The target is an ImmA/IrrE family metallo-endopeptidase from Pseudoclavibacter alba.

Target sequence: MFDPHCEAHRQHIHLSYIRGLPFRGLWMPDVHTIYLRHGMSWVEERCTLAHELGHAHYGHRDQSPKNERQADEWAAAQLLGHVDYYPADITVADFCHEHDVTPRILLAHLRTRKAS

Starting nanobody, numbered sequentially: QVQLVESGGGLVQAGGTLKLSCAASGSPIRIYIMAWYRQAPGKQRELVASIFTDGNANYADSVKGRFTISKDNAENTLYLRMNSLKPEDTAVYYCKAIRLRRGGYDSYWGQGTQVTVSS

Modelled complex:
């Protein structure tokens, strides 16, 4: 199963936890580092790191709206790509709790599933 | 615009120590992510160490435990202390400053300083 920390390690990407980072995460290609805000919950960190790995995957060098969407969709595909069953009456909160993702990642995944 | 000038390079025996300096002018280094790179003859320039604006540092595996990146915001200077030097550390060392901006990054290079480690 996809593990963002293992993937960062495999790519030799440095992870640094920063108090007071104005973003949840930041991919800085020039120094091969993902900066993460200190103190996030495990689920927030998991999704944030997957998002920043999406930036690394696409070779992004900025946080334009297009690049942010691509990184979210990549992270969602990695974290939820194995999920086949979407009950009609499940709440966003319950789905996110069951699959250890944030609502942002779920919504990104649902958006890509609609757009064929 | 920040201007960067490296110094402190030279010839040293294996096992020795050097301290590189990168003097910045035109802008305070406290607002930049700072980094050291090196380039050996015939090789690509490689990242050695980086330091975030708050002082959090990262190192390439090849130098971890031997090199220390640091900065002095008051003197506007970045440092690289290199201990236990090996012949494979021989390279031109470059200072780099990276400024975060909305929609991208600006980066600035120094001219480099030669480090030669003899066996």
């Amino acid at each position: 199963m996809f593990d963002p920390h293992c993937e960062a390690h495999r790519q030799h990407i440095h992870l640094s936890y920063i108090r007071g980072l104005p973003f949840r995460g930041l991919w800085m290609p020039d120094v091969h580092t993902i900066y993460l805000r200190h103190g996030m919950s495990w689920v927030e960190e998991r999704c944030t790191l997957a998002h920043e790995l999406g930036h690394a995957h696409y070779g992004h060098r900025d946080q334009s709206p297009k690049n942010e969407r691509q990184a979210d969709e990549w992270a969602a595909a990695q974290l939820l790509g194995h999920v086949d069953y979407y009950p009609a009456d499940i709440t966003v909160a319950d789905f996110c709790h069951e699959h250890d993702v944030t609502p942002r990642i779920l919504l990104a995944h649902l958006r890509t599933r609609k757009a064929s | 615009q920040v201007q960067l000038v490296e110094s402190g390079g030279g010839l040293v025996q294996a096992g020795g120590t050097l301290k590189l300096s990168c003097a910045a002018s035109g802008s305070p280094i406290r607002i930049y992510i700072m980094a050291w790179y090196r380039q050996a003859p015939g090789k690509q320039r490689e990242l050695v160490a980086s330091i975030f604006t708050d002082g959090n540092a990262n190192y390439a595996d090849s130098v971890k435990g031997r090199f220390t990146i640091s900065k002095d915001n008051a003197e506007n200077t970045l440092y690289l202390r290199m201990n236990s030097l090996k012949p494979e550390d021989t390279a031109v060392y470059y200072c780099k400053a990276i400024r975060l901006r909305r929609g991208g990054y600006d980066s600035y290079w120094g001219q480099g300083t030669q480090v030669t480690v003899s066996s």

All structures and binding outcomes here are computed predictions, not measurements.

## Variant 1

The binder's CDR2 takes two substitutions, Thr53→Asp and Asp54→Asn. Thr53 has no steady target contact, while Asp54 rests against target Ile18. Swapping these in is predicted to leave a much weaker binder, with no reliable docking arrangement. Moving the negative charge may disturb the loop, but the cause is unresolved. The starting sequence remains the working design.

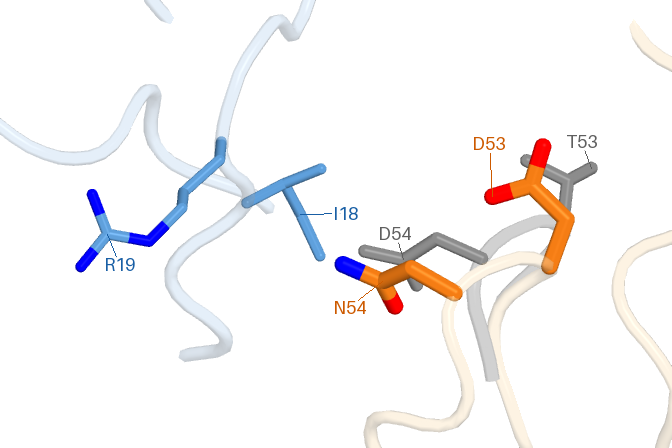
Thr53→Asp and Asp54→Asn near target Ile18 and Arg19, with old side chains gray, new ones orange and target residues blue. Only one of the repeated predictions is pictured each time, with dashes for its possible hydrogen bonds; the text follows the consensus of the predictions, so the two can differ.

## Variant 2

Phe52→Leu replaces a ring lying against target Ile18, Leu21 and Tyr35. Asn56→Ser shortens a residue that hydrogen-bonds to target Ser16 and meets Ile18. The predicted effect on affinity is strongly detrimental, and both are dropped. The complex cannot be modelled reliably; the smaller side chains may cover this hydrophobic patch too poorly.

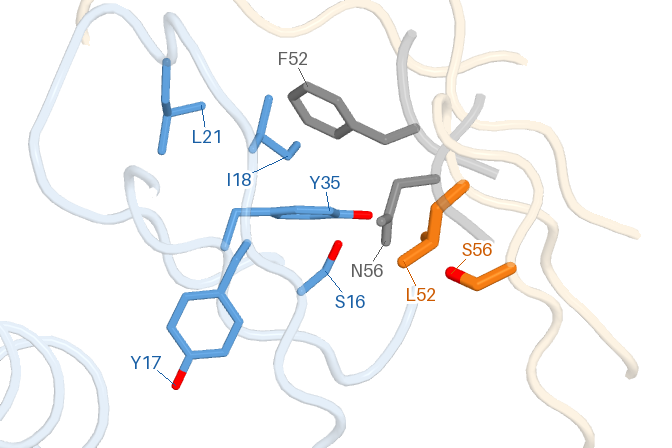
Phe52→Leu and Asn56→Ser with target Ser16, Ile18, Leu21 and Tyr35.

## Variant 3

Asn56→Thr revisits the partner of target Ser16 and Ile18, while Leu100→Ile alters a CDR3 residue touching target Leu26 and Met28. Following these substitutions, the binder is expected to bind more tightly, and this becomes the working design. Thr56 gives up the hydrogen bond but keeps Ile18, and Ile100 keeps both partners. Their β-branched shapes may fit the nonpolar surfaces better, though neither is tested alone.

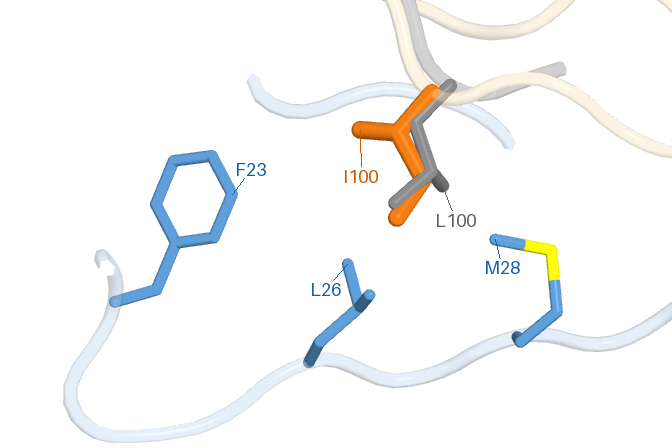
Leu100→Ile with target Phe23, Leu26 and Met28.

## Variant 4

Tyr32→Asn changes a CDR1 residue without steady contacts, and Phe52→Trp enlarges the ring on target Ile18, Leu21 and Tyr35. For this variant, predicted binding improves, and both substitutions are carried forward. Trp52 keeps the same partners, plausibly covering them more fully, while Asn32 stays off the target. Binder Lys96 settles against target Asp30, and binder Asp54 eases away from Ile18.

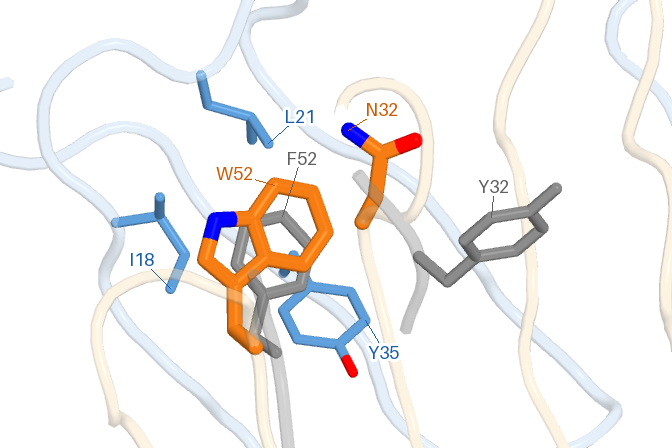
Phe52→Trp and Tyr32→Asn with target Ile18, Leu21 and Tyr35.

## Variant 5

Asp54→Trp is paired with Tyr105→Ser. Asp54 now only grazes target Ile18, whereas Tyr105 contacts target Met28 and Asp30 and hydrogen-bonds to Arg61. The swap is predicted to leave a far weaker binder and is set aside. Trp54 finds no steady partner, Ser105 merely brushes Met28, and binder Thr56 loses Ile18. Removing the broad tyrosine ring probably contributes.

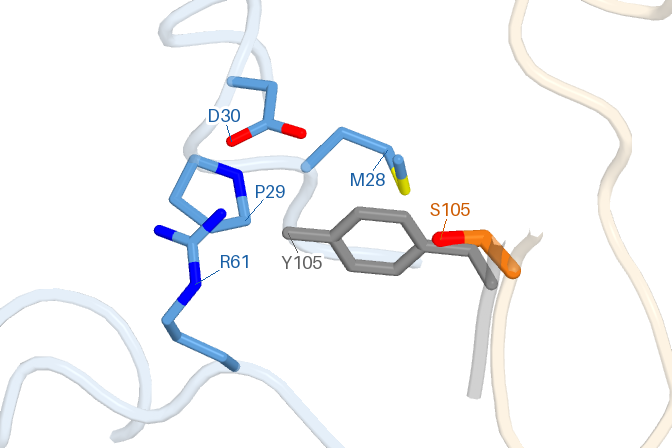
Tyr105→Ser with target Met28, Pro29, Asp30 and Arg61.

## Variant 6

Ile33→Val trims a CDR1 residue touching target Met28, Val31 and Tyr35, and Tyr105→Ala removes the ring beside Met28, Asp30 and Arg61. The expected effect on affinity is detrimental, so neither is kept. Val33 retains its partners, but Ala105 has no steady contact, and binder Lys96 loosens from Asp30. The missing ring is the likelier cause.

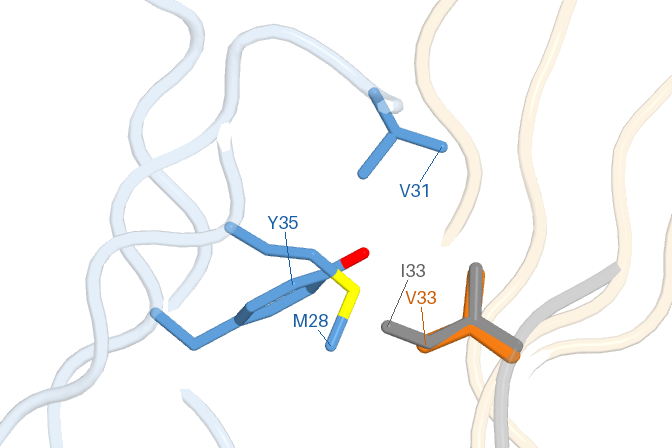
Ile33→Val with target Met28, Val31 and Tyr35.

## Variant 7

This variant combines Trp52→Phe, Ala57→Thr and Ile100→Leu. Trp52 covers target Ile18, Leu21 and Tyr35, Ala57 has no steady partner, and Ile100 now meets target Phe23 and Leu26. With these changes, the binder is predicted to bind much less tightly, and the working design stands. Phe52 loses Leu21, Leu100 loses Phe23, and Thr57 adds no contact. Binder Asp54 regains Ile18, apparently too little to offset the thinner hydrophobic coverage.

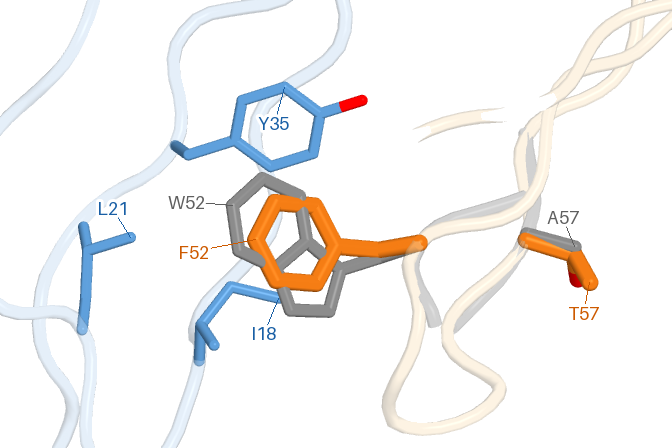
Trp52→Phe and Ala57→Thr with target Ile18, Leu21 and Tyr35.

## Variant 8

Asn58→Asp puts a charge on the residue that touches target His14 and hydrogen-bonds to Ser16. Ile98→Pro replaces a contact with target Met28. Modelled binding deteriorates sharply, leaving no dependable complex, and both are discarded. Aspartate lacks the amide's hydrogen-bond donor and proline restricts the backbone, so either could be responsible.

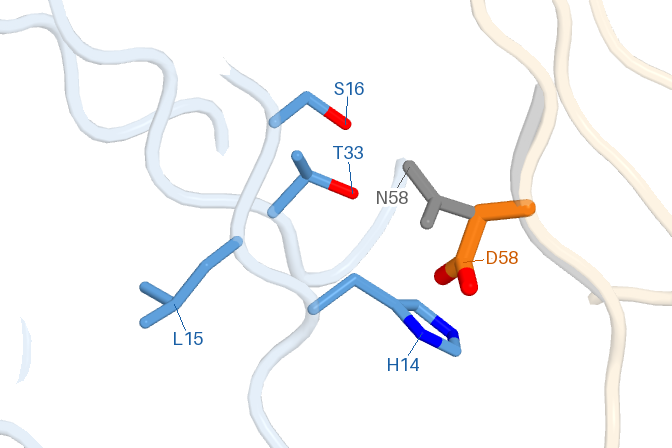
Asn58→Asp, laid onto the earlier design's pose, with target His14, Leu15, Ser16 and Thr33.

## Variant 9

Asp54→Thr and Thr56→Trp alter residues that respectively skim and rest on target Ile18, while Gly104→Leu changes one without steady contacts. Swapping them in is expected to leave a much weaker binder, so none is retained. No convincing complex emerges. Tryptophan may crowd the target strand, or CDR3 may need glycine's flexibility.

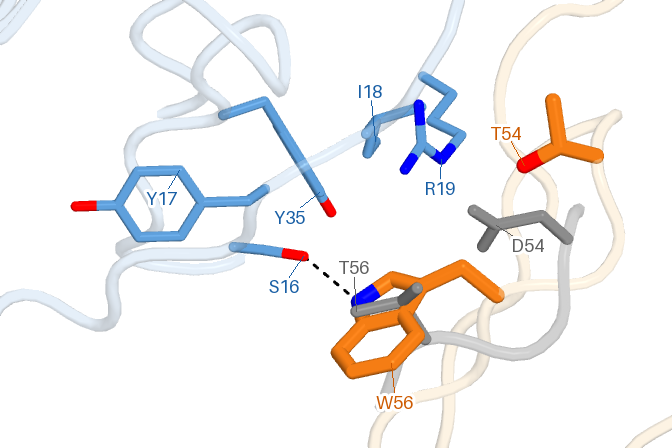
Thr56→Trp and Asp54→Thr with target Ser16, Ile18, Arg19 and Tyr35.

## Variant 10

Ser50→Ile enlarges a residue touching target Val31, and Asn58→Gly removes the side chain engaging target His14 and Ser16. The computed effect on affinity is severely detrimental, and the pair is dropped. With the binder's placement uncertain, crowding at Val31 and loss of the Ser16 hydrogen bond are both plausible explanations.

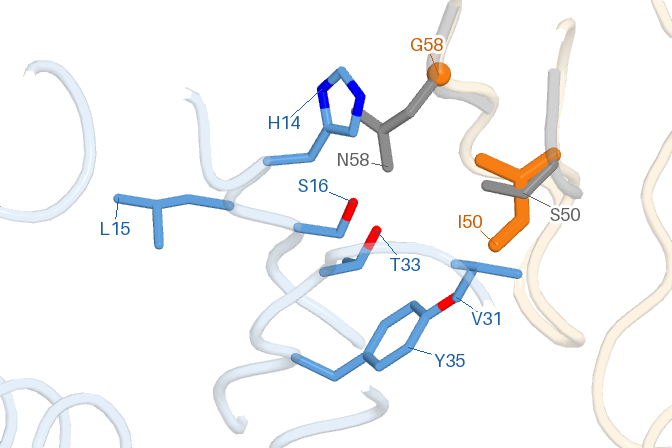
Asn58→Gly and Ser50→Ile, laid onto the earlier design's pose, with target His14, Ser16, Val31 and Thr33.

## Variant 11

Ser50→Trp and Ile100→Phe introduce rings where the binder meets target Val31 and the Phe23–Leu26 patch, respectively. Following these substitutions, the binder is predicted to bind far less tightly, and neither is kept. It finds no settled position, suggesting that at least one site cannot accommodate such bulk.

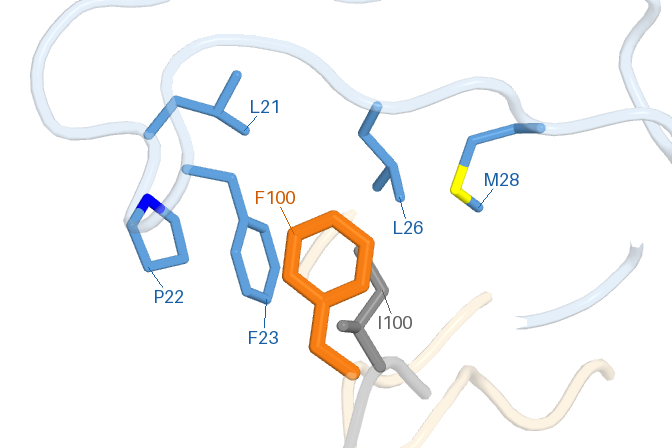
Ile100→Phe with target Leu21, Phe23, Leu26 and Met28.

## Variant 12

Trp52→Phe, Thr56→Asn and Ile100→Leu restore starting residues. Trp52 contacts target Ile18, Leu21 and Tyr35, Thr56 meets Ile18, and Ile100 meets Phe23 and Leu26. For this variant, predicted binding deteriorates, and the working design stays. Phe52 holds the same partners, Asn56 recovers its hydrogen bond to target Ser16, and binder Asp54 returns to Ile18, but Leu100 loses Phe23. Hydrophobic fit seems to outweigh the restored bond.

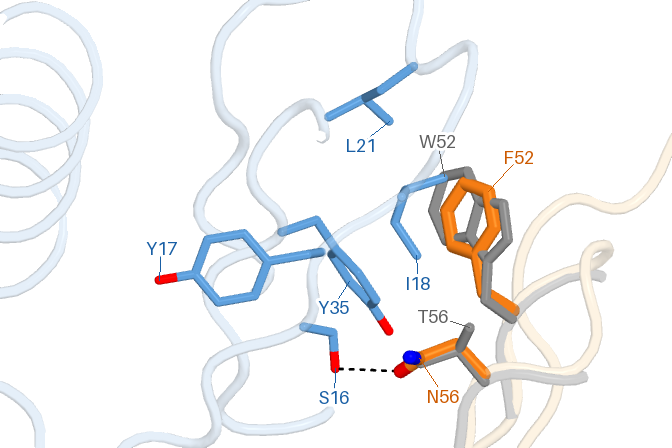
Trp52→Phe and Thr56→Asn with target Ser16, Ile18, Leu21 and Tyr35.

## Variant 13

Tyr59→Gln and Gly103→Thr change residues that just reach target His14 and Asp62, respectively. The swap is predicted to leave an about equally good binder and is not adopted. Gln59 still grazes His14, Thr103 brushes target Asp62 and Gln63, and binder Lys96 loosens from Asp30. Both substituted positions appear peripheral.

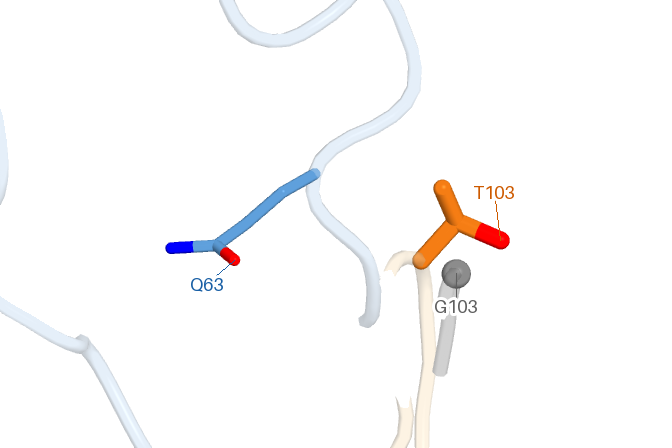
Gly103→Thr with target Gln63.

## Variant 14

Ile100→Lys places a charge at the contact with target Phe23 and Leu26, while Ser107→Trp enlarges a residue in slight contact with target Asp30. The expected effect on affinity is strongly detrimental, and both are dropped. No trustworthy complex forms in the model. Lysine probably suits the nonpolar patch poorly, and tryptophan may crowd Asp30.

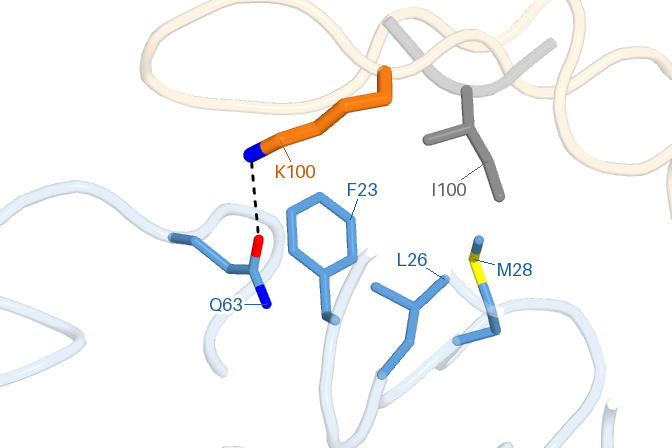
Ile100→Lys with target Phe23, Leu26, Met28 and Gln63.

## Variant 15

Pro28→Gly, Tyr59→Phe and Ser107→Lys come together. Binder Pro28 has no steady contact, Tyr59 skims target His14, and Ser107 skims target Asp30. After these substitutions, the binder is predicted to bind more tightly, making this the working design.

Gly28 and Phe59 add no contacts, but Lys107 lies against Asp30 and forms a salt bridge with it, despite the like charge of target Arg61 nearby. Binder Ile98 also reaches Asp30, as Lys96 packs less closely there. The new charge pair is the likeliest benefit, though it is not isolated.

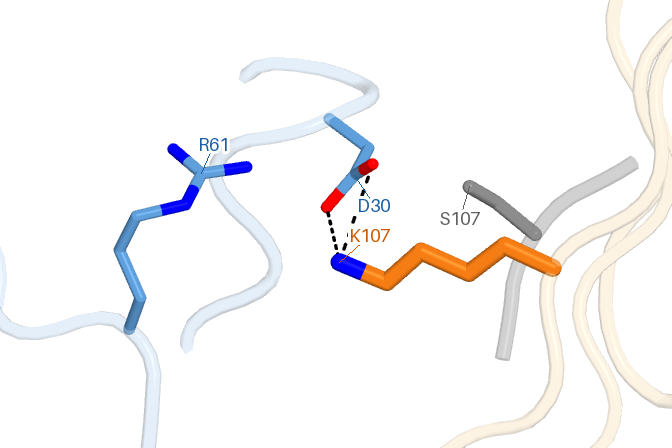
Ser107→Lys with target Asp30 and Arg61.

## Variant 16

Ser50→Ala removes a hydroxyl beside target Val31, Ile100→Phe alters the contact with target Phe23, and Lys107→Glu reverses the charge paired with target Asp30. Computed binding deteriorates greatly, with no credible docking arrangement, and all are discarded. Repulsion between Glu107 and Asp30 is plausible, although changes at binder positions 50 and 100 also fare badly together in variant 11.

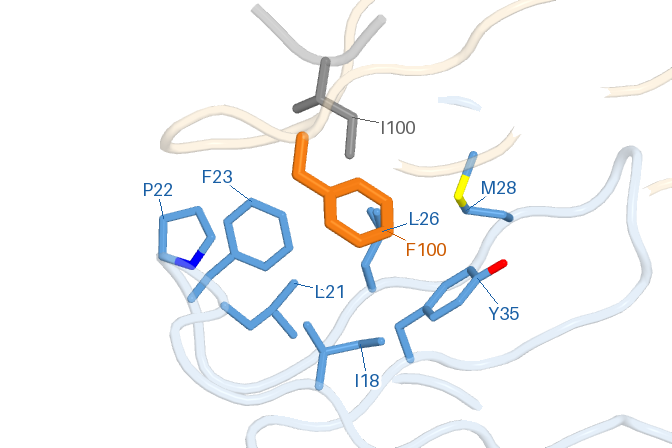
Ile100→Phe with target Leu21, Phe23, Leu26 and Met28.

## Variant 17

The substitutions are Ser50→Thr, Asp54→Arg and Tyr105→Leu. Ser50 touches target Val31, Asp54 grazes Ile18, and Tyr105 now lies on Leu26 and Met28. Swapping these in is predicted to leave a far weaker binder, so the working design holds. The complex is too uncertain to assign a cause, but leucine may be a poor stand-in for the flat ring, and position 50 may need serine specifically.

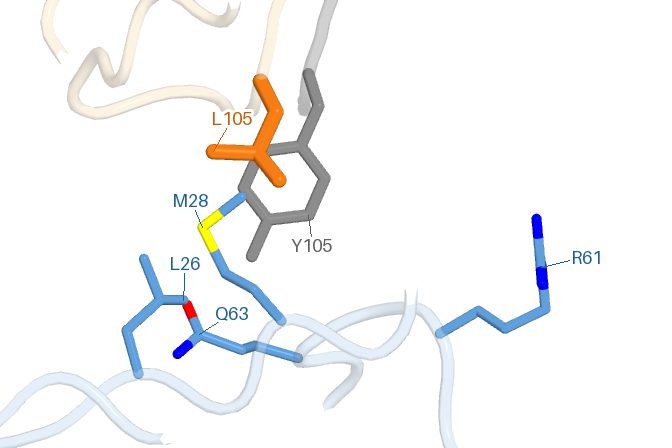
Tyr105→Leu with target Leu26, Met28, Arg61 and Gln63.

## Variant 18

Thr53→Asn changes a residue without steady contacts, Phe59→Tyr one that skims target His14, and Lys107→Thr a salt-bridge partner of target Asp30. The predicted effect on affinity is detrimental, and none is kept. Asn53 and Tyr59 gain nothing, and Thr107 only brushes Asp30.

Elsewhere in the binder, Lys96 closes on Asp30 as Ile98 leaves it, Ile100 shifts from target Phe23 to Met28, and Tyr105 trades Leu26 for a hydrogen bond to Asp30. These adjustments apparently fail to replace the salt bridge.

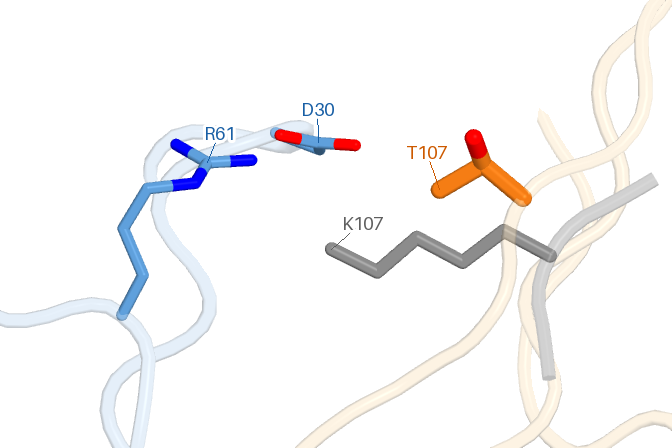
Lys107→Thr with target Asp30 and Arg61.

## What the target favors

The best design is variant 15, predicted to bind far better than the start through a confidently modelled interface. It carries Pro28→Gly, Tyr32→Asn, Phe52→Trp, Asn56→Thr, Tyr59→Phe, Leu100→Ile and Ser107→Lys.

Final sequence: QVQLVESGGGLVQAGGTLKLSCAASGSGIRINIMAWYRQAPGKQRELVASIWTDGTANFADSVKGRFTISKDNAENTLYLRMNSLKPEDTAVYYCKAIRIRRGGYDKYWGQGTQVTVSS

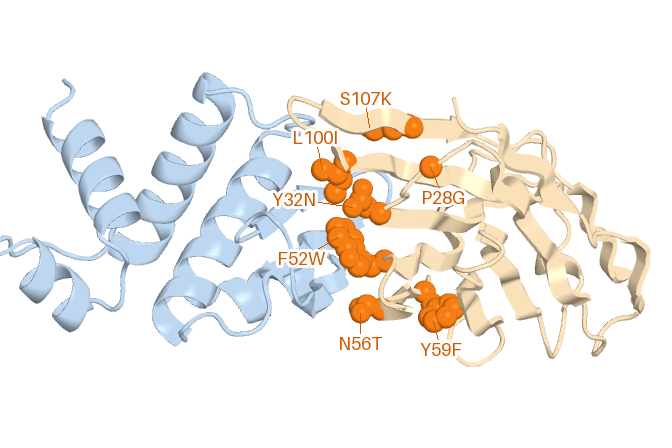
The final complex, with the target pale blue, the binder pale orange and side chains differing from the start as orange spheres.

The predictions favor close hydrophobic coverage: a large aromatic at binder position 52 over target Ile18, Leu21 and Tyr35, compact threonine at 56 beside Ile18, isoleucine at 100 against Phe23, and tyrosine at 105 over Leu26 and Met28. Binder Ile33 and Ile98 also cover Met28, while Ile33, Leu47 and Ser50 surround target Val31.

Among polar contacts, they favor positive charge at target Asp30, supplied by binder Lys96 and Lys107, with Tyr37 hydrogen-bonding to its backbone. Binder Asn58 provides a neutral amide for target Ser16.

They disfavor replacing binder Ser50, Asp54, Asn58 or Tyr105, putting a ring or charge at 100, and placing an acid at 107. Because every variant combines substitutions, these preferences are inferences from groups of changes.